# Shaping a nanobody interface against a Cohaesibacter DUF1488 protein

The target is a DUF1488 domain-containing protein from Cohaesibacter: MGLVFPNQTCNVDEDTGIIRFSGYDGLMEIRFSMTFETLDHLMKAHDEERQPHRQAFENLRSRIQNAAMRAYSRTRKSFYRLGLDSNF

The binder is a nanobody with this starting sequence: QVQLVETGGGLVQPGGSLRLSCTASGFDEGNGMMNWVRQAPGKGLEWLSLIMVGNGFTSYADSVKGRFTISRDNAKNTLYLQMNSLQPDDTAVYFCARIEFNYFGGVTNAALHWGQGTQVTVSS

The two are predicted to dock like this:
Amino acid sequence: MGLVFPNQTCNVDEDTGIIRFSGYDGLMEIRFSMTFETLDHLMKAHDEERQPHRQAFENLRSRIQNAAMRAYSRTRKSFYRLGLDSNF
Amino acid sequence: QVQLVETGGGLVQPGGSLRLSCTASGFDEGNGMMNWVRQAPGKGLEWLSLIMVGNGFTSYADSVKGRFTISRDNAKNTLYLQMNSLQPDDTAVYFCARIEFNYFGGVTNAALHWGQGTQVTVSS
Repeated sequence: MGLVFPNQTCNVDEDTGIIRFSGYDGLMEIRFSMTFETLDHLMKAHDEERQPHRQAFENLRSRIQNAAMRAYSRTRKSFYRLGLDSNF
Repeated sequence: QVQLVETGGGLVQPGGSLRLSCTASGFDEGNGMMNWVRQAPGKGLEWLSLIMVGNGFTSYADSVKGRFTISRDNAKNTLYLQMNSLQPDDTAVYFCARIEFNYFGGVTNAALHWGQGTQVTVSS
């Protein structure tokens, strides 16, 4: 019934500086994105070592997915941008 | 050539049990999301449950929690749905569906595949 993240991977787009990932509500794909700037801020806020963005996403996955679930529960859409104002 | 084949449907009395099977062939070995979906007469599709091929993560719709159990036999590439405490409202065609993930050029692509369905009828 709710949003789940059965695929734990992400797409790191170095050309645009955007990380993309998906969750599913049933068979419906719900798309999420965040900028490298947002992820860098999250890394610093949680004392993560400087590291490649894919590794940083993986280390912070629970926080990022929880923020995504909160966004989806608040306003139902098929695409979300998680920014610096997201509650990670 | 990919194929999903459901079996195990049939007629059962209220309160009874059935176990559905879905055999997958022709898919690349890797991460996939296997699903059960049903369509009752005159109604739309209702998603029921999923299992991830890789890590075994499962999730259920509230309408079937506690009554239905999804599982998978990795060696046989076969998906199961154990259905207990069946009631007339569970009468439907049950479909196996697989979402297959492809990662090319930094882009995630998902493809949805369907089986032909198996009829489950719950009636006195």

Residues are numbered sequentially along each chain, not by an antibody scheme. Every structure and effect on binding described here is computed, not measured.

The starting nanobody covers a largely nonpolar site made of the target's Val4, Pro6 and Asn7 in the N-terminal loop, Tyr24 on a strand, and Gly26 and Leu27 in the loop that follows. The binder's CDR2 meets the N-terminal loop, its Met33, Ile99 and Phe101 gather around target Tyr24, and its Asn35, Trp47 and Trp114 rest against target Leu27. Nearby target strands carry the polar Asn11, Arg20, Glu29 and Arg31.

Each variant is built from, and compared with, the best design so far, called the parent sequence. Edits always refer to the binder.

## CDR1, CDR2 and the target's N-terminal loop

Met33→Ile + Gly105→Thr + Val107→Leu ranks higher and becomes the parent sequence. In CDR1, Ile33 keeps methionine's contacts with target Pro6 and Tyr24, using a less flexible side chain. In CDR3, Thr105 makes no steady contact, and position 107 trades a faint touch on target Asn11 for one on Glu29. Framework Trp47 also gains contact with target Met1, but no single edit can take the credit.

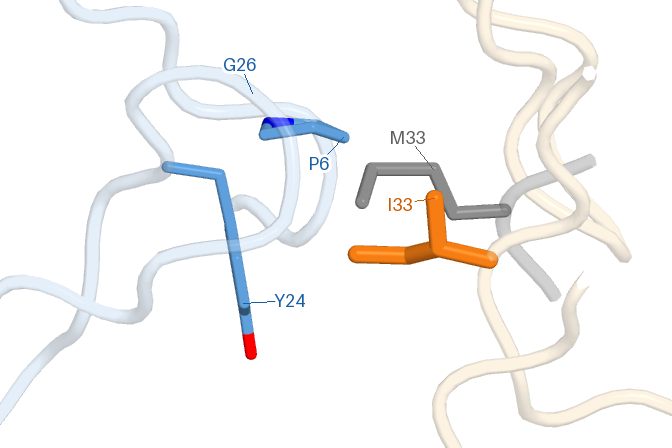
Met33→Ile beside target Pro6, Tyr24 and Gly26, with the old side chain gray, the new one orange and the target's residues blue. Dashes in these pictures mark polar contacts in a single prediction; the description keeps to bonds found in a majority of the models.

With Met52→Leu + Leu107→Ile + Thr108→Asp, the modelled interaction gets much weaker. Binder Met52 lies against target Pro6 and Asn7, whereas leucine only grazes that loop, and binder Asn55 loses its hydrogen bond to the Pro6 backbone. Ile107 finds target Ser22, but Asp108 puts a negative charge beside target Glu29. Looser packing and repulsion may both contribute.

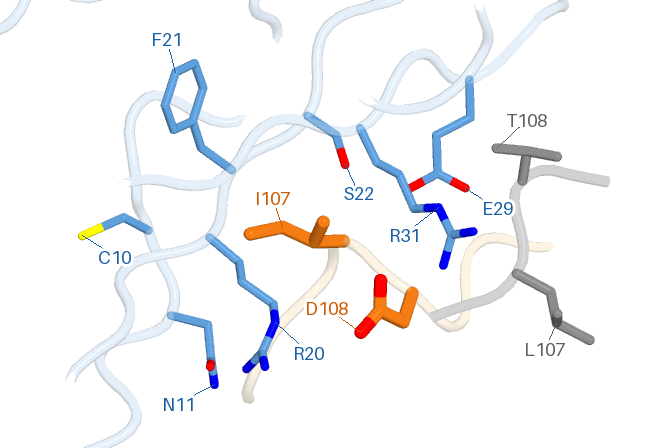
Leu107→Ile + Thr108→Asp near target Arg20, Ser22 and Glu29, with the old binder laid onto the new pose.

Phe57→Lys alone is predicted to destabilize the complex greatly. The CDR2 phenylalanine covers target Val4 and Pro6, and with lysine the binder cannot be placed reliably. A flexible, charged side chain is probably a poor substitute for a ring on this nonpolar patch.

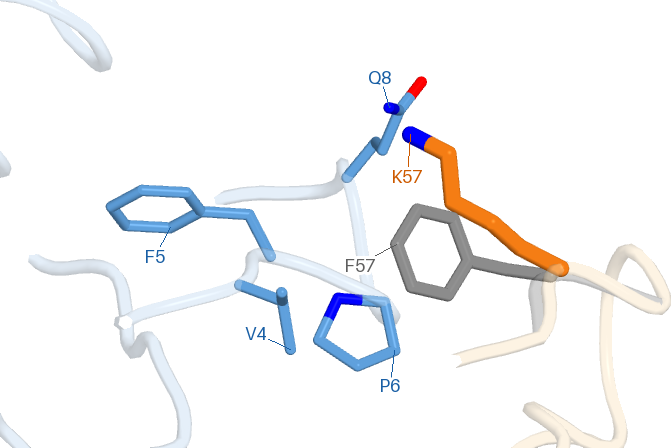
Phe57→Lys, overlaid on the earlier pose, near target Val4, Phe5 and Pro6.

Ala110→Gly strengthens the modelled interaction and is carried forward. Neither residue at this CDR3 position touches the target steadily, so contacts do not explain the gain. Glycine may allow a backbone shape that helps its neighbors settle.

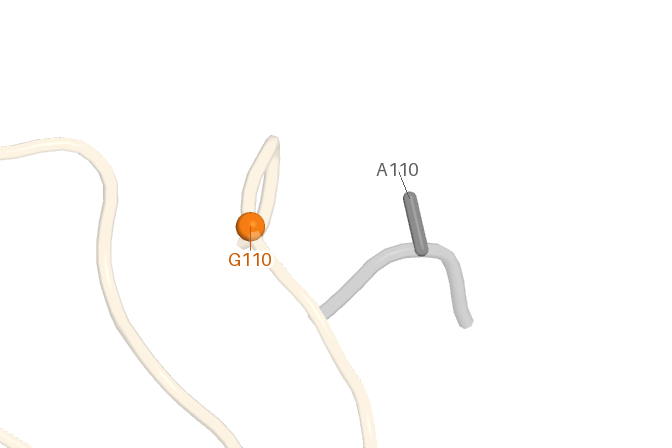
Ala110→Gly, with the old binder laid onto the new pose and no target residue close enough to draw.

Ser59→Lys ranks far lower. The small CDR2 serine sits against target Val4, while the lysine variant has no dependable binding pose. Its length, its charge or both may be hard to accommodate beside the valine.

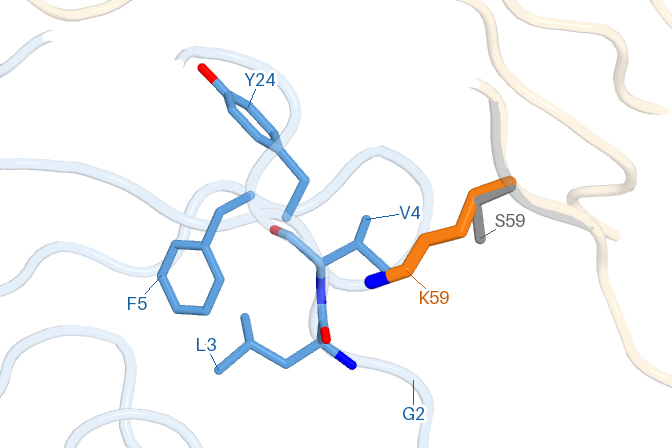
Ser59→Lys, overlaid on the earlier pose, near target Leu3, Val4 and Phe5.

Met52→Thr + Ile99→Leu is predicted to destabilize the complex substantially. The shorter Thr52 keeps target Pro6 but loses Asn7, and Leu99 in CDR3 keeps target Tyr24 but loses Leu27. The hydrogen bond from binder Asn55 disappears again, as does the contact of binder Ser59 with target Val4, suggesting that CDR2 fits less snugly.

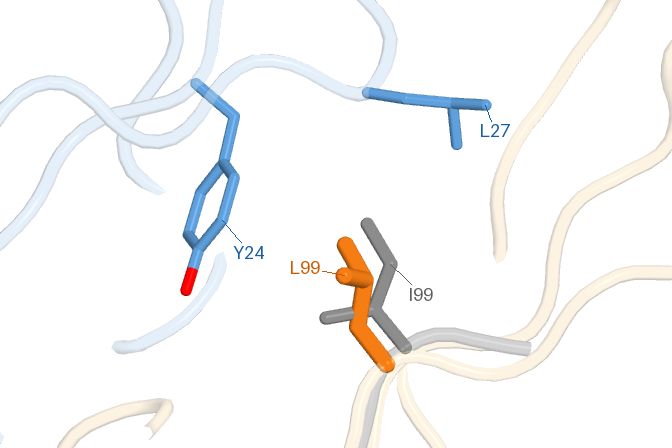
Ile99→Leu beside target Tyr24 and Leu27.

## CDR3, the target's strands and its Leu27 loop

Gly56→Asn + Tyr103→Asn + Thr108→Leu ranks lower. Binder positions 56 and 103 have no steady contact before or after. Thr108, however, packs against target Glu29 and hydrogen-bonds to it, partly through backbone, while Leu108 makes no lasting contact. Losing the threonine is the likeliest cause, though it is not tested alone.

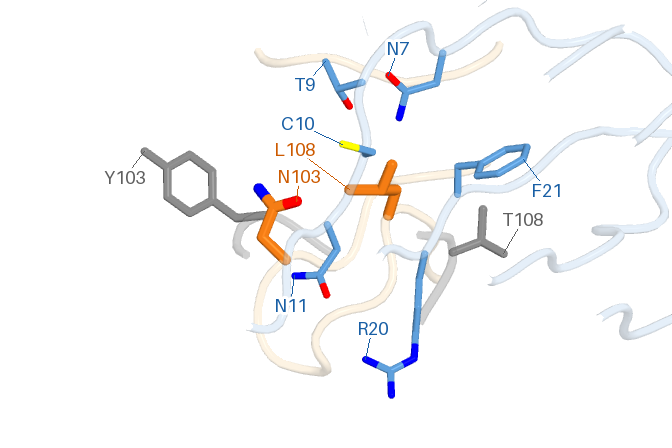
Thr108→Leu + Tyr103→Asn with target Asn7, Asn11 and Arg20, the old binder laid onto the new pose.

Gly106→Leu + Leu112→Tyr is predicted to stabilize the complex, and both edits join the parent sequence. Position 106 exchanges a backbone hydrogen bond to target Asn7 for light touches on Asn7, Thr9, Cys10 and the helix residue Arg54. Tyr112 still packs against target Leu27 and adds a hydrogen bond to its backbone, a combination that suits a ring bearing a hydroxyl. These gains may outweigh the lost bond and the withdrawal of binder Ile99 from target Tyr24 and Leu27.

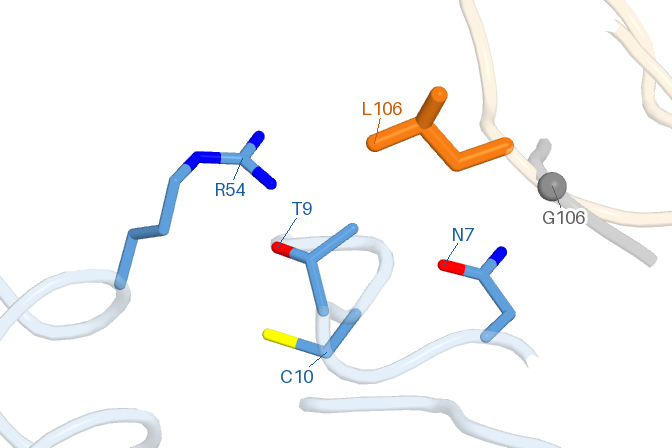
Gly106→Leu among target Asn7, Thr9, Cys10 and Arg54.

Leu50→Asp + Leu106→Ile + Tyr112→Arg makes the modelled interaction much weaker. No reliable pose emerges, so only the old contacts offer clues. Binder Leu50 rests on target Pro6 and binder Tyr112 on target Leu27, and placing charges against these nonpolar partners is likely to be costly.

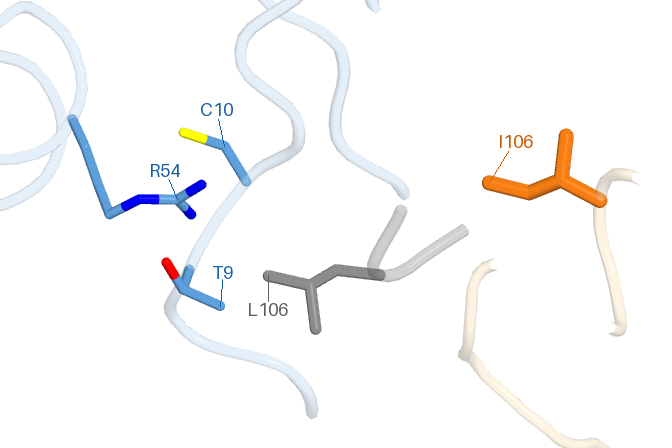
Leu106→Ile, overlaid on the earlier pose, near target Thr9, Cys10 and Arg54.

The variant Gly110→Tyr + Tyr112→Trp ranks far lower, and its placement is uncertain. In the parent sequence, Gly110 just brushes target Glu29 and Arg31, so a ring there could crowd the interface or reshape CDR3. Tryptophan at 112 is also bulkier than tyrosine and lacks its hydroxyl.

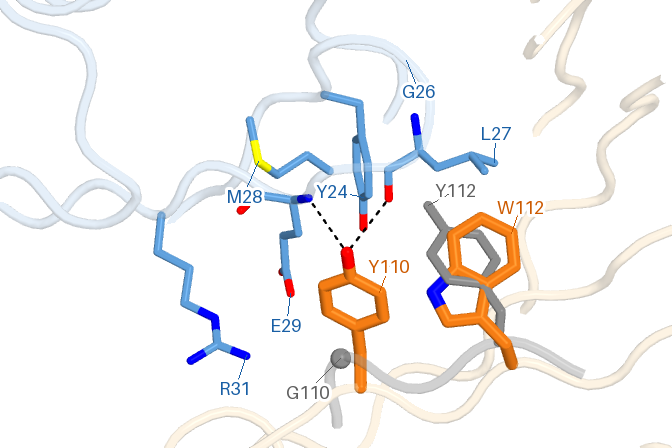
Gly110→Tyr + Tyr112→Trp near target Leu27, Glu29 and Arg31.

For Phe57→Lys + Leu107→Ile + Gly110→Pro, the prediction is a much less stable complex, again without a trustworthy pose. Lys57 is already damaging alone and could be explanation enough. That obscures any cost of stiffening CDR3 with proline or of replacing Leu107, which now lies against target Asn11 and Arg20.

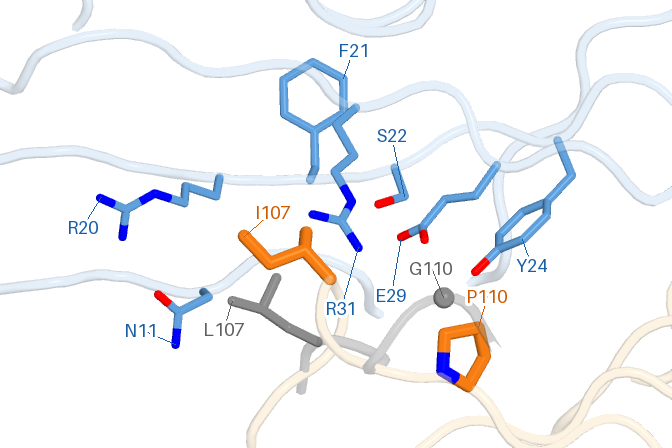
Leu107→Ile + Gly110→Pro near target Asn11, Arg20, Glu29 and Arg31.

## Around target Pro6 and Glu29

Phe57→Trp + Ser59→Met sharply weakens the modelled interaction. Trp57 holds target Pro6 but gives up Val4, which Met59 touches just as serine does. Binder Asn55 loses its bond to the target backbone. Neither edit adds charge, so shape appears to matter here as well as nonpolar character.

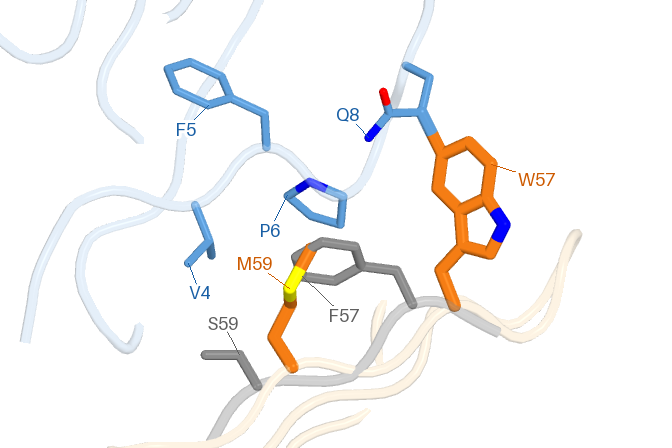
Phe57→Trp + Ser59→Met beside target Val4, Phe5 and Pro6.

Asn35→Pro + Thr108→Leu ranks far below the parent sequence. Pro35 retains contact with target Leu27, although proline may strain the binder's backbone. This time Leu108 packs against target Tyr24 and Glu29 and makes a backbone hydrogen bond to Glu29. Threonine's side-chain bond to Glu29 and its backbone bond to target Arg31 are gone, however, and binder Leu50 leaves target Pro6.

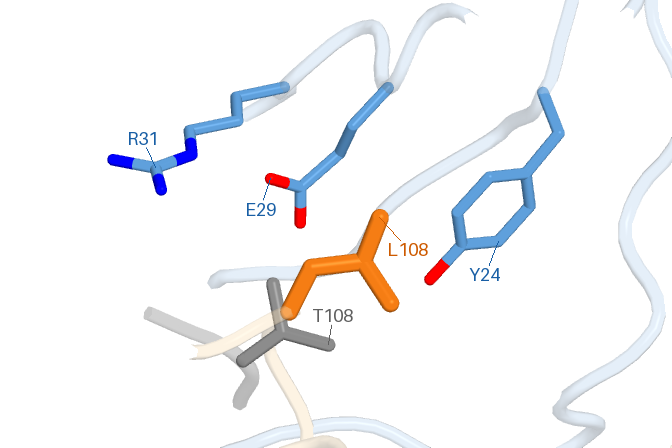
Thr108→Leu beside target Tyr24, Glu29 and Arg31.

Met52→Asp + Gly110→Ala is predicted to destabilize the complex severely, leaving no credible pose. Aspartate puts a short, charged group where methionine spans target Pro6 and Asn7, and alanine undoes an earlier gain. Both plausibly hurt.

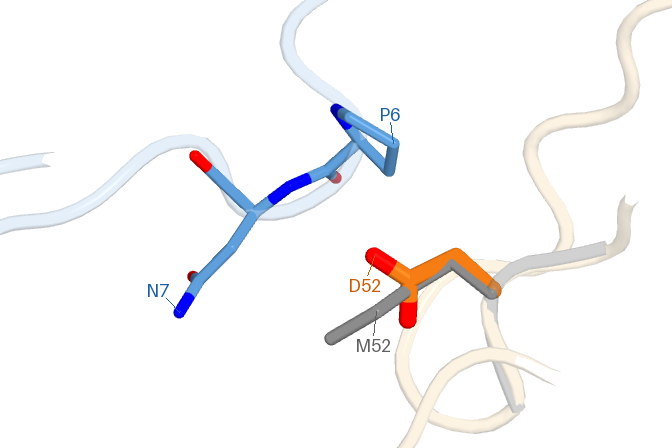
Met52→Asp, overlaid on the earlier pose, beside target Pro6 and Asn7.

With Met52→Phe + Thr108→His + Asn109→Asp, the design ranks lower. Phe52 preserves the contacts with target Pro6 and Asn7, which may be why this drop is smaller than in the other variants at position 52. His108 hydrogen-bonds to target Tyr24 instead of Glu29 and Arg31, and Asp109 loses a faint contact with Arg31 despite their opposite charges. Binder Leu50 again parts from target Pro6.

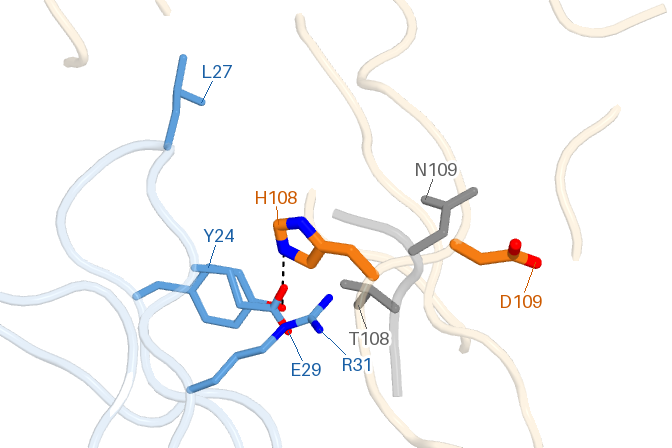
Thr108→His + Asn109→Asp near target Tyr24, Glu29 and Arg31.

## CDR3 along target Asn7, Asn11 and Arg20

Leu106→Gly + Leu107→Arg + Tyr112→Val leaves the modelled interaction far weaker. Arg107 reaches target Arg20 and Arg31, where like charges probably repel. The small Val112 loses target Leu27, as does framework Val37, and binder Thr108 no longer hydrogen-bonds to target Glu29. Binder Ile99 regains target Tyr24 and Leu27, evidently without making up the difference.

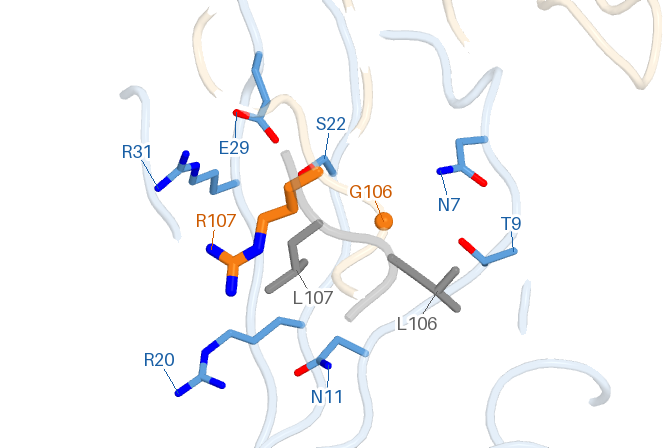
Leu106→Gly + Leu107→Arg near target Asn7, Arg20 and Arg31.

Thr105→Leu + Leu107→Asp is predicted to destabilize the complex. Thr105 by now makes a backbone hydrogen bond to target Asn11, which Leu105 merely skims. Asp107 gives up packing on target Asn11 and Arg20 for glancing contacts with Ser22, Glu29 and Arg31. Because this surface carries both charges, it may offer no easy home to either arginine or aspartate.

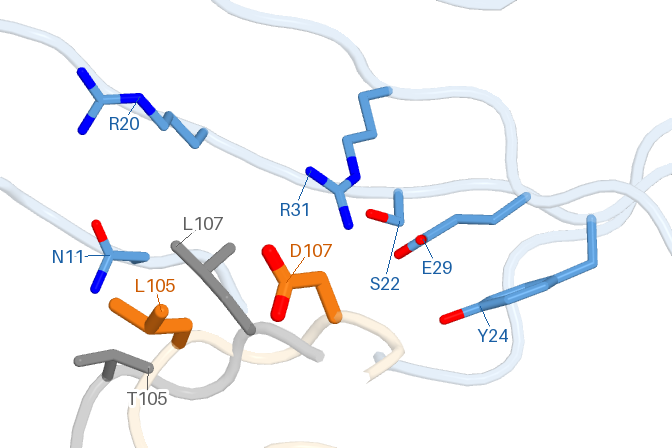
Thr105→Leu + Leu107→Asp near target Asn11, Arg20, Glu29 and Arg31.

Ile33→Leu + Phe101→Arg + Tyr112→Ile ranks much lower, and the binder shifts on the target. Leu33 keeps target Pro6 and Tyr24, but Arg101 loses phenylalanine's contact with target Asn7, and Ile112 hardly reaches target Leu27. Binder Thr108 also leaves target Glu29. Renewed packing by binder Ile99 and a hydrogen bond from binder Asn109 to target Arg31 apparently cannot compensate.

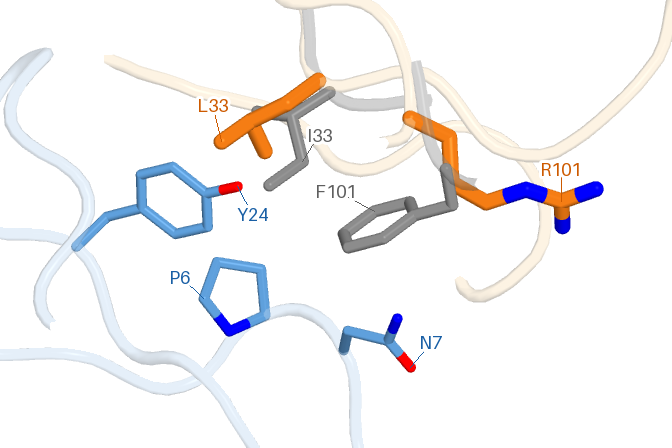
Ile33→Leu + Phe101→Arg beside target Pro6, Asn7 and Tyr24.

After Leu106→Gly + Leu107→Ile, the modelled interaction gets weaker. Position 106 makes only light contacts either way, while Ile107 leans on target Arg31 instead of Asn11 and Arg20. Leucine's branching may fit better at 107, though the added flexibility at 106 could also be responsible.

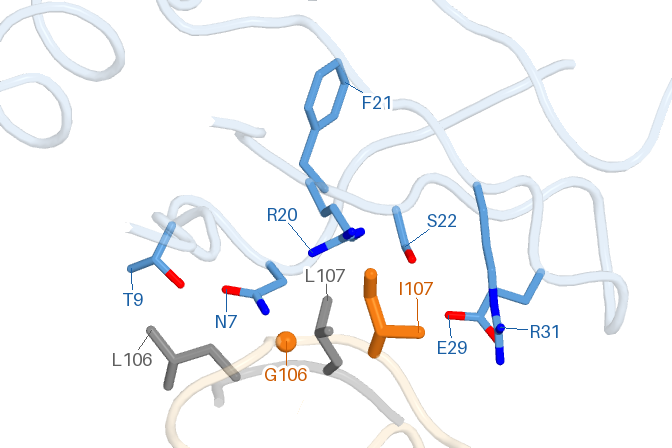
Leu106→Gly + Leu107→Ile near target Asn7, Arg20, Ser22 and Arg31.

## The interface as a whole

The best design carries Met33→Ile + Gly105→Thr + Gly106→Leu + Val107→Leu + Ala110→Gly + Leu112→Tyr. It ranks far higher than the start, and its interface is predicted with confidence.

Its sequence is: QVQLVETGGGLVQPGGSLRLSCTASGFDEGNGIMNWVRQAPGKGLEWLSLIMVGNGFTSYADSVKGRFTISRDNAKNTLYLQMNSLQPDDTAVYFCARIEFNYFTLLTNGAYHWGQGTQVTVSS

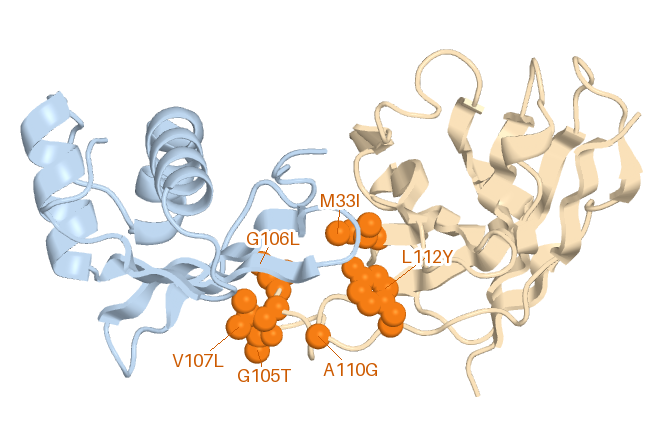
The final complex, with the target pale blue, the binder pale orange and side chains that differ from the start as orange spheres.

Over the target's Val4, Pro6 and Asn7, the predictions favor a closely fitted, mostly nonpolar surface. The binder supplies it with Ile33, Leu50, a long Met52 and the rings of Phe57 and Phe101, alongside a small Ser59 and an Asn55 that bonds to the target backbone. Around target Leu27, they favor binder Asn35, Val37, Trp47 and Trp114, with Tyr112 providing both packing and a hydrogen bond.

Along the target's polar strands, the preferred CDR3 side chains are uncharged. Thr105 makes a backbone bond to target Asn11, Leu107 lies on target Asn11 and Arg20, and Thr108 bonds to target Glu29 and Arg31. Glycine is favored at 110, perhaps for its backbone freedom.

The clearest edits to avoid are lysine at binder positions 57 and 59, each tested alone. With less certainty, because the edits come in groups, the predictions also disfavor charge at 50, 52, 101, 107, 108 or 112, extra bulk at 57, 59 or 110, and replacement of Met52, Leu107, Thr108 or Tyr112.